# Side-chain requirements of a nanobody directed at an ACT domain-containing protein

The target is an ACT domain-containing protein from Bacillota.

Target sequence: MPKSEMLLIDAALLPEGYRKVVEAKQLLKSGRAKSLAEAARMTGISRSTFYKYKDRVFAYGERSRKKILTIHVMLEDRPGVLSGLLARMYEAGANILTLNQSIPVSGLAPVSFSMQLSETSTEGLLEALRSLDGVGSVEQILGD

Starting nanobody (VHH), numbered sequentially along the chain: EVQLVESGGGLVQAGGSLRLSCVASGIILSNSLMAWYRQPPGNERDWVATIVGDLRAYADSVKGRFTVSRDNAKNTLYLQMNSLEPEDTATYYCWDNYNEIWGQGTLVTVSS

A model of the two together, with the target as the first chain:
Amino acid sequence: MPKSEMLLIDAALLPEGYRKVVEAKQLLKSGRAKSLAEAARMTGISRSTFYKYKDRVFAYGERSRKKILTIHVMLEDRPGVLSGLLARMYEAGANILTLNQSIPVSGLAPVSFSMQLSETSTEGLLEALRSLDGVGSVEQILGD
Amino acid sequence: EVQLVESGGGLVQAGGSLRLSCVASGIILSNSLMAWYRQPPGNERDWVATIVGDLRAYADSVKGRFTVSRDNAKNTLYLQMNSLEPEDTATYYCWDNYNEIWGQGTLVTVSS
């Protein structure tokens, strides 16, 4: 079986240890546990069990489907515009994979980004970026 | 447990206003991306508004009528809805990108 294949399963059908891994991750996210060791202790699993399964077992909705998307933007060719755009993308939680900037024409520079972002967050982020000072256009290139 | 809880929904006449709240528990909200979605009866969820830091964006259908805001001291995301119309009838959900979680929803019904 491929290592990355994921299934949706009723939690009542899973061994208790898998459910406790999900619980431990939630304790860490919430700050109720300040370390992995504390989260494991609070849920009654070993550290080795947590590490073995933390990236293999998720609560429904915990792992939103992230995709690599490419956007093409037209930026005014002046200081601060590109860095301002990048700051907003990082603030939004986008993981930028590539950036290609072309030579400006008539004061506008074409820039292409490839990034990982939750599909749920994409529409709102792109519309927000269109409102930034110095951003002329933002177009998504569809892909998986 | 980490969760988002929406409130402030209800029945309102067209032209009226409501303010929705989304209170986070078990987490501390940040300036990262949060959003409002809505799901009309029998339909898919539609994007409504997004906030990233101090930057805000809206779907065309709600621009000028809805305002998204965030109060990190109160751990709360807001949606002010003015000039409501029957097509705004939906269950409204908040979304937190950092934790990748949804709220449970609050129903808004707008009557003629």

All structures are computed, so every effect on binding is a prediction and not a measurement.

1. The variant with aspartate in place of Gly53, assessed against the target, shows a large loss in predicted affinity relative to the starting design, which serves as the reference. This CDR2 glycine only grazes the target's Glu91, and the variant cannot be placed reliably. A carboxylate may be repelled by that glutamate, or the loop may need glycine's flexibility.

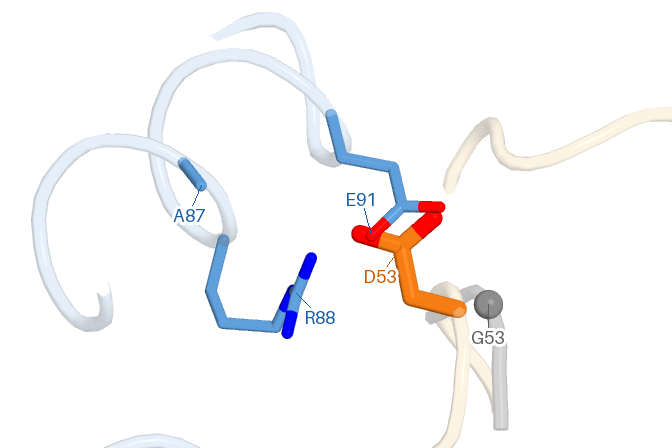
Aspartate (orange) in place of Gly53 (gray), overlaid on the reference pose, with target Ala87, Arg88 and Glu91 in blue. Here and below, any dashes link polar atoms that lie close in one sampled model; only those that persist from model to model count as bonds in the text.

2. The binder with valine in place of Leu33 is a far weaker predicted hit than the reference. The CDR1 leucine rests against target Ala92 and Ser121, whereas valine yields no dependable binding mode. Valine is also hydrophobic but is shorter and branches nearer the backbone, suggesting that reach and shape matter here.

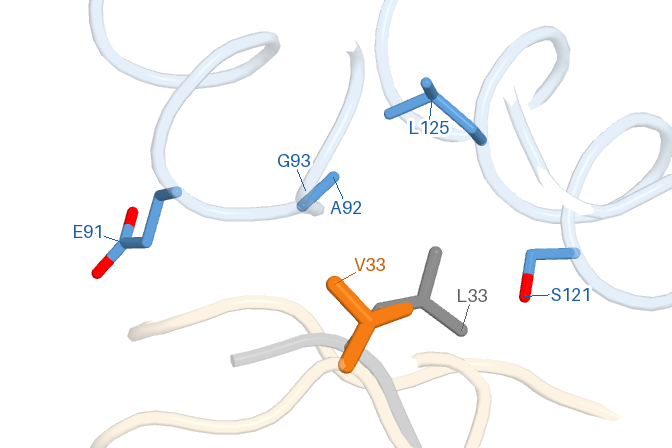
Valine in place of Leu33, overlaid on the reference pose, with target Ala92, Ser121 and Leu125.

3. With the reference as the baseline, arginine in place of Gly53 together with histidine in place of Tyr58 sharply lowers predicted affinity. The original CDR2 residues merely brush target Glu91 and Glu127, respectively. In the variant the binder shifts, with Arg53 hydrogen-bonding to the backbone of target Leu99 and His58 lightly contacting target Ala87. Neither mutation can be blamed individually.

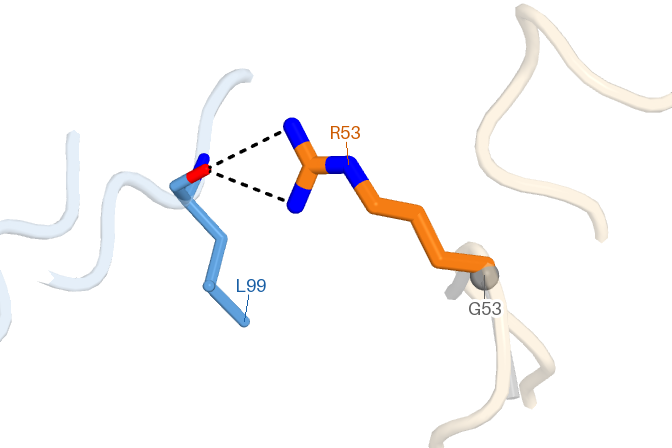
Arginine in place of Gly53 beside target Leu99, with the reference binder overlaid on the new pose.

4. Carrying phenylalanine in place of Leu55 and leucine in place of Asn97, the binder is severely impaired in predicted binding relative to the reference. Leu55 in CDR2 lies against target Arg88, Ala128 and Leu132, while Asn97 in CDR3 hydrogen-bonds to target Ser121 and the Ala92 backbone. The variant's placement is uncertain. Leucine cannot reproduce an amide's hydrogen bonds and phenylalanine may be too bulky, so either could be responsible.

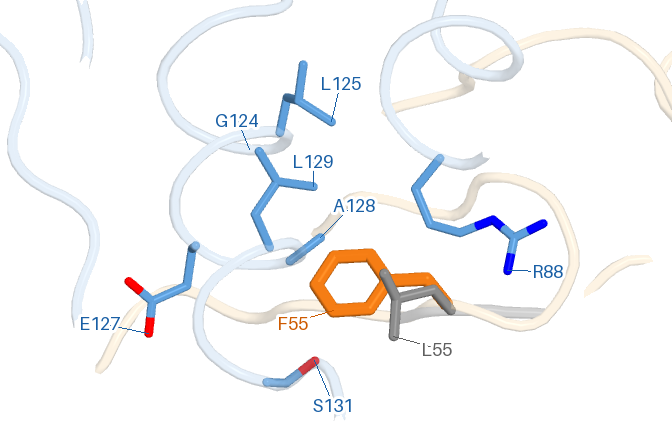
Phenylalanine in place of Leu55, overlaid on the reference pose, with target residues including Arg88, Ala128 and Ser131.

5. The mutation examined here is asparagine in place of Trp95: predicted binding worsens greatly. The CDR3 tryptophan presses on target Thr120 and hydrogen-bonds to target Ser121, and no convincing complex emerges without it. Asparagine can also form hydrogen bonds, so the missing ingredient is probably the breadth and reach of the indole.

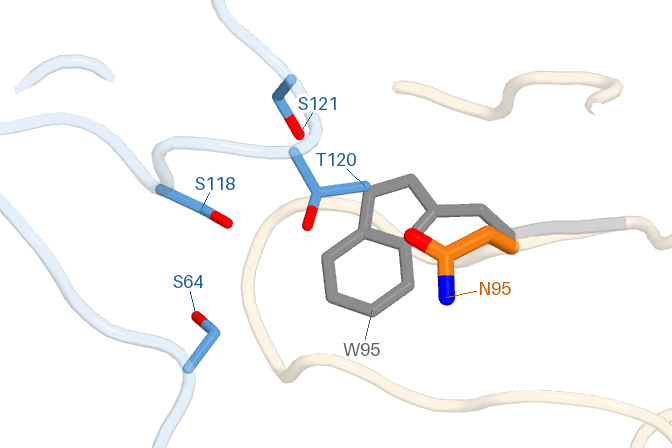
Asparagine in place of Trp95, overlaid on the reference pose, with target Ser118, Thr120 and Ser121.

6. The variant with isoleucine in place of Val52, assessed against the target, shows a gain in predicted affinity. This CDR2 residue keeps its packing against target Glu91 and Ala92, now reaches target Leu125, and forms a hydrogen bond from its backbone to target Arg88. The extra carbon plausibly fills a hydrophobic gap while preserving valine's branching. This variant becomes the reference.

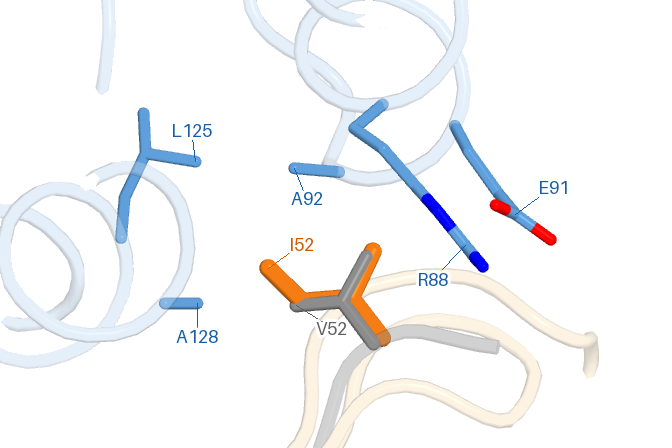
Isoleucine in place of Val52, with target Arg88, Glu91, Ala92 and Leu125.

7. The binder with glycine in place of Leu33 is a far weaker predicted hit than the new reference. There, leucine contacts target Ala92, Ser121 and Leu125. Glycine makes no lasting contact and the binder docks differently, suggesting that the leucine helps seat it.

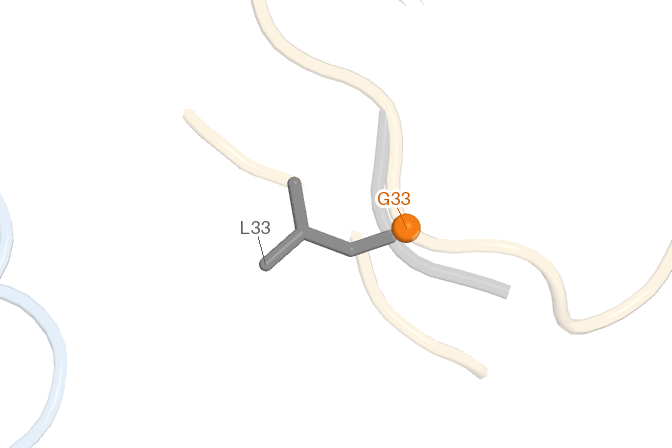
Glycine in place of Leu33, with the reference binder overlaid on the new pose and no target residue near enough to draw.

8. With the reference as the baseline, alanine in place of Ser32 together with glutamine in place of Thr50 greatly lowers predicted affinity. Ser32 in CDR1 skims target Glu91 and Ala92, and Thr50 in CDR2 sits against target Gly124. The variant has no well-defined binding mode. A helical glycine permits a close approach that may leave no room for glutamine, although the two mutations are not separated.

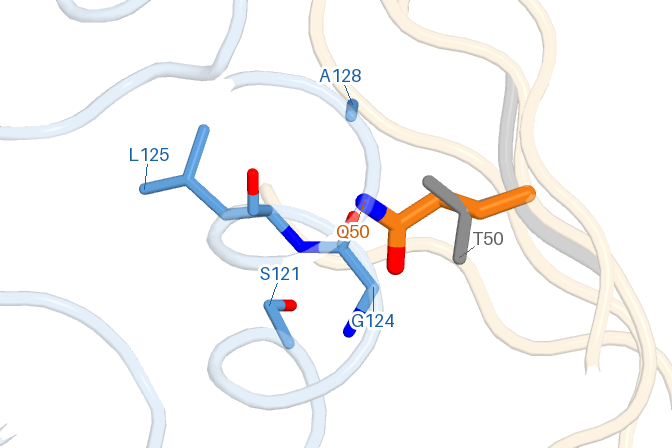
Glutamine in place of Thr50, overlaid on the reference pose, with target Ser121, Gly124, Leu125 and Ala128.

9. Carrying glycine in place of Ser32 and arginine in place of Tyr98, the binder is improved in predicted binding relative to the reference. Position 32 goes from marginal contact with target Glu91 and Ala92 to marginal contact with Glu91 alone. Position 98, in CDR3, has no persistent target partner before or after. The contacts do not explain the gain, and neither mutation can take sole credit. Both join Ile52 in the new reference.

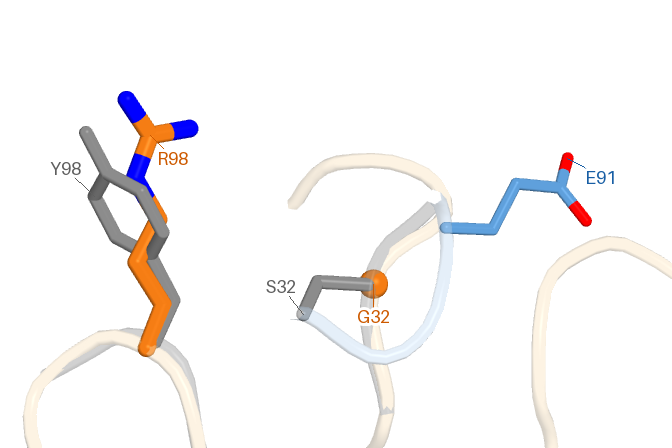
Glycine in place of Ser32 and arginine in place of Tyr98, with target Glu91 and the reference binder overlaid on the new pose.

10. The mutation examined here is threonine in place of Leu33: predicted binding worsens greatly. Packing against target Ala92 and Ser121 gives way to a hydrogen bond with the Ala92 backbone, and the binder's Ile52 loses its backbone hydrogen bond to target Arg88. The new polar contact apparently cannot compensate for leucine's fit.

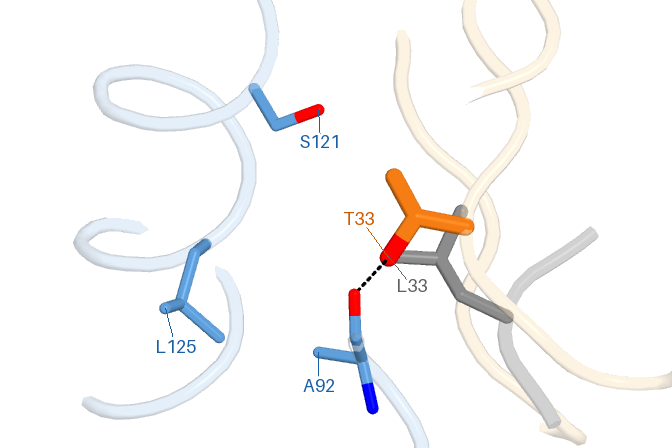
Threonine in place of Leu33, with target Ala92, Ser121 and Leu125.

11. The variant with arginine in place of Ile52, assessed against the target, shows a large loss in predicted affinity. Isoleucine's contacts with target Arg88, Glu91, Ala92 and Leu125 vanish as the binder docks differently. Arginine instead forms salt bridges with target Glu16 and Glu23, close to the like charges of target Arg19 and Lys20. The original niche probably cannot house a long, charged side chain.

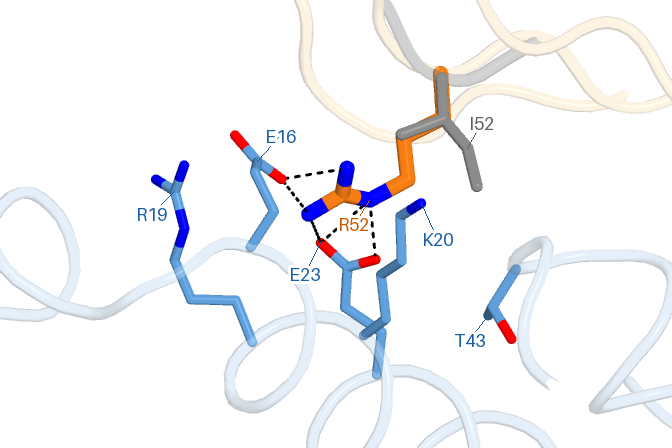
Arginine in place of Ile52 among target Glu16, Arg19, Lys20 and Glu23, with the reference binder overlaid on the new pose.

12. The binder with aspartate in place of Gly53 and serine in place of Leu55 is a weaker predicted hit than the reference. Where glycine hardly meets target Arg88 and Glu91, aspartate lies against the like-charged Glu91. Serine contacts and hydrogen-bonds to Arg88 but lacks leucine's packing with target Ala128 and Leu132. The binder's Ile52 also trades its backbone hydrogen bond to Arg88 for packing. Repulsion and lost hydrophobic contact may both contribute.

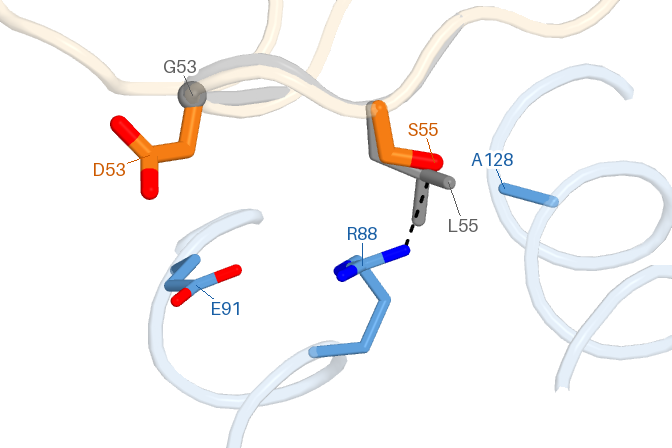
Serine in place of Leu55 and aspartate in place of Gly53, with target Arg88, Glu91 and Ala128 and the reference binder overlaid on the new pose.

13. With the reference as the baseline, asparagine in place of Leu33 lowers predicted affinity. Asparagine still packs against target Ala92 and adds a hydrogen bond to its backbone, but both this position and the binder's Asn97 lose their packing with target Ser121. The penalty is milder than with valine, glycine or threonine, perhaps because asparagine better mimics leucine's shape.

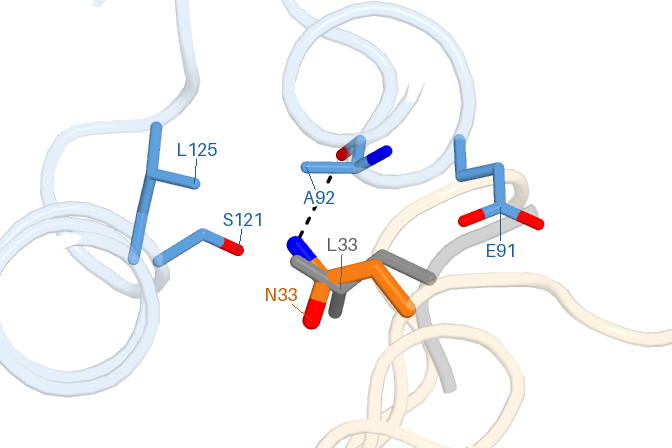
Asparagine in place of Leu33, with target Glu91, Ala92, Ser121 and Leu125.

14. Carrying tyrosine in place of Gly32, the binder is impaired in predicted binding relative to the reference. Glycine scarcely reaches target Glu91, whereas tyrosine lies against target Tyr90 and Glu91 and hydrogen-bonds to Tyr90. The binder's Leu33 gains a backbone-to-backbone hydrogen bond with Glu91, while its Asn97 stops packing against target Ser121. The added contacts may come at the expense of the fit around Ser121.

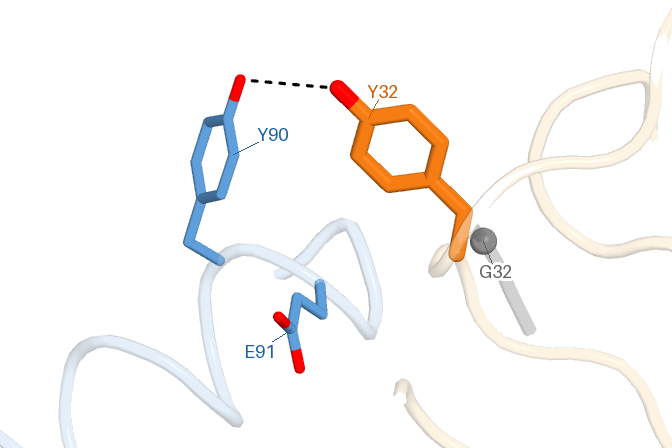
Tyrosine in place of Gly32, with target Tyr90 and Glu91.

15. The mutation examined here is glutamate in place of Arg56: predicted binding holds at about the reference level. Neither residue engages the target consistently from this CDR2 position, which probably explains why a charge reversal is tolerated. The reference keeps Arg56.

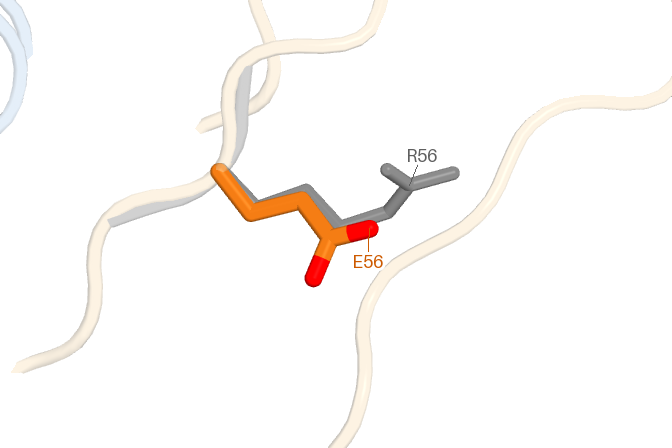
Glutamate in place of Arg56, with the reference binder overlaid on the new pose and no target residue near enough to draw.

16. The variant with threonine in place of Trp95, assessed against the target, shows a large loss in predicted affinity. Tryptophan's packing with target Thr120 and hydrogen bond to target Ser121 disappear, threonine finds no stable partner, and the binder shifts. As with asparagine here, a small polar side chain seems unable to replace the indole.

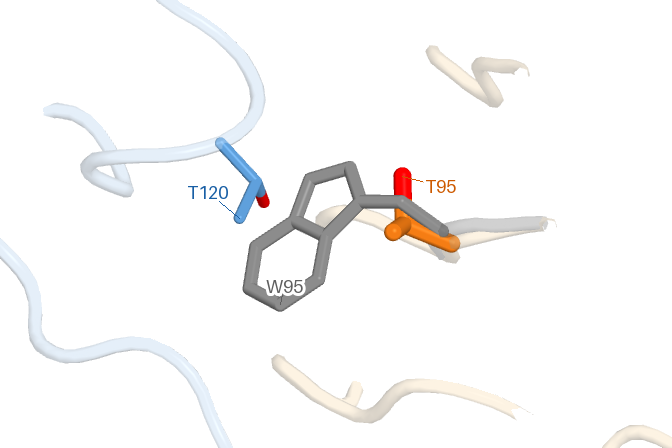
Threonine in place of Trp95, with target Thr120 and the reference binder overlaid on the new pose.

17. The binder with asparagine in place of Asp54 and serine in place of Leu55 is a weaker predicted hit than the reference. Asp54 in CDR2 forms a salt bridge with target Arg88, whereas neutral asparagine makes no sustained contact. Serine again hydrogen-bonds to Arg88 but gives up target Ala128 and Leu132, while the binder's Ile52 gains packing against Arg88. Both Ser55 variants fall short, which hints at a need for leucine, although serine is never tested alone.

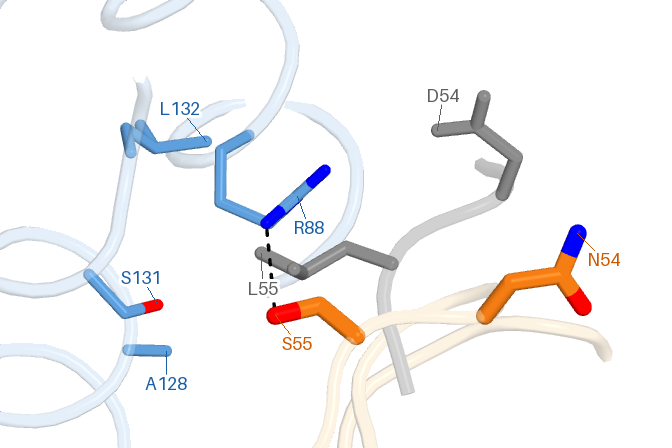
Serine in place of Leu55 and asparagine in place of Asp54, with target Arg88, Ala128, Ser131 and Leu132 and the reference binder overlaid on the new pose.

The best design overall is variant 9, with glycine in place of Ser32, isoleucine in place of Val52 and arginine in place of Tyr98. It is predicted to bind far better than the starting nanobody, and its interface is modeled with confidence.

Final sequence: EVQLVESGGGLVQAGGSLRLSCVASGIILSNGLMAWYRQPPGNERDWVATIIGDLRAYADSVKGRFTVSRDNAKNTLYLQMNSLEPEDTATYYCWDNRNEIWGQGTLVTVSS

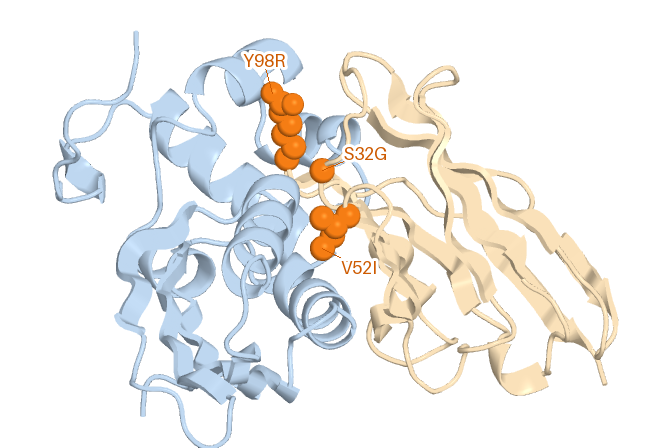
The final complex, with the target in pale blue, the binder in pale orange and the side chains that differ from the start as orange spheres.

The predictions favor closely fitted aliphatic side chains against the target's helical surface at Arg88 to Ala92 and Thr120 to Ala128. In the binder, leucine is preferred at position 33, isoleucine at 52 and, less certainly, leucine at 55. Around target Thr120 and Ser121 they favor tryptophan at 95, accompanied by the hydrogen-bonding amide of Asn97. The case for the binder's Asn97, its compact Thr50 and its acidic Asp54 opposite target Arg88 rests on contacts and paired mutations. Its framework adds contacts that no variant probes: Tyr37 and Trp102 with target Thr120, Trp47 with target Glu123, Gly124 and Glu127, and Lys63 in a salt bridge with that same Glu127.

The predictions also favor keeping the binder's Gly53 and the combination of Gly32 and Arg98, while position 56 accepts either charge. They disfavor smaller or polar residues at 33, small polar residues at 95, arginine at 52, aspartate at 53 and tyrosine at 32. In these models, a new hydrogen bond or salt bridge does not pay when it comes at the cost of established packing.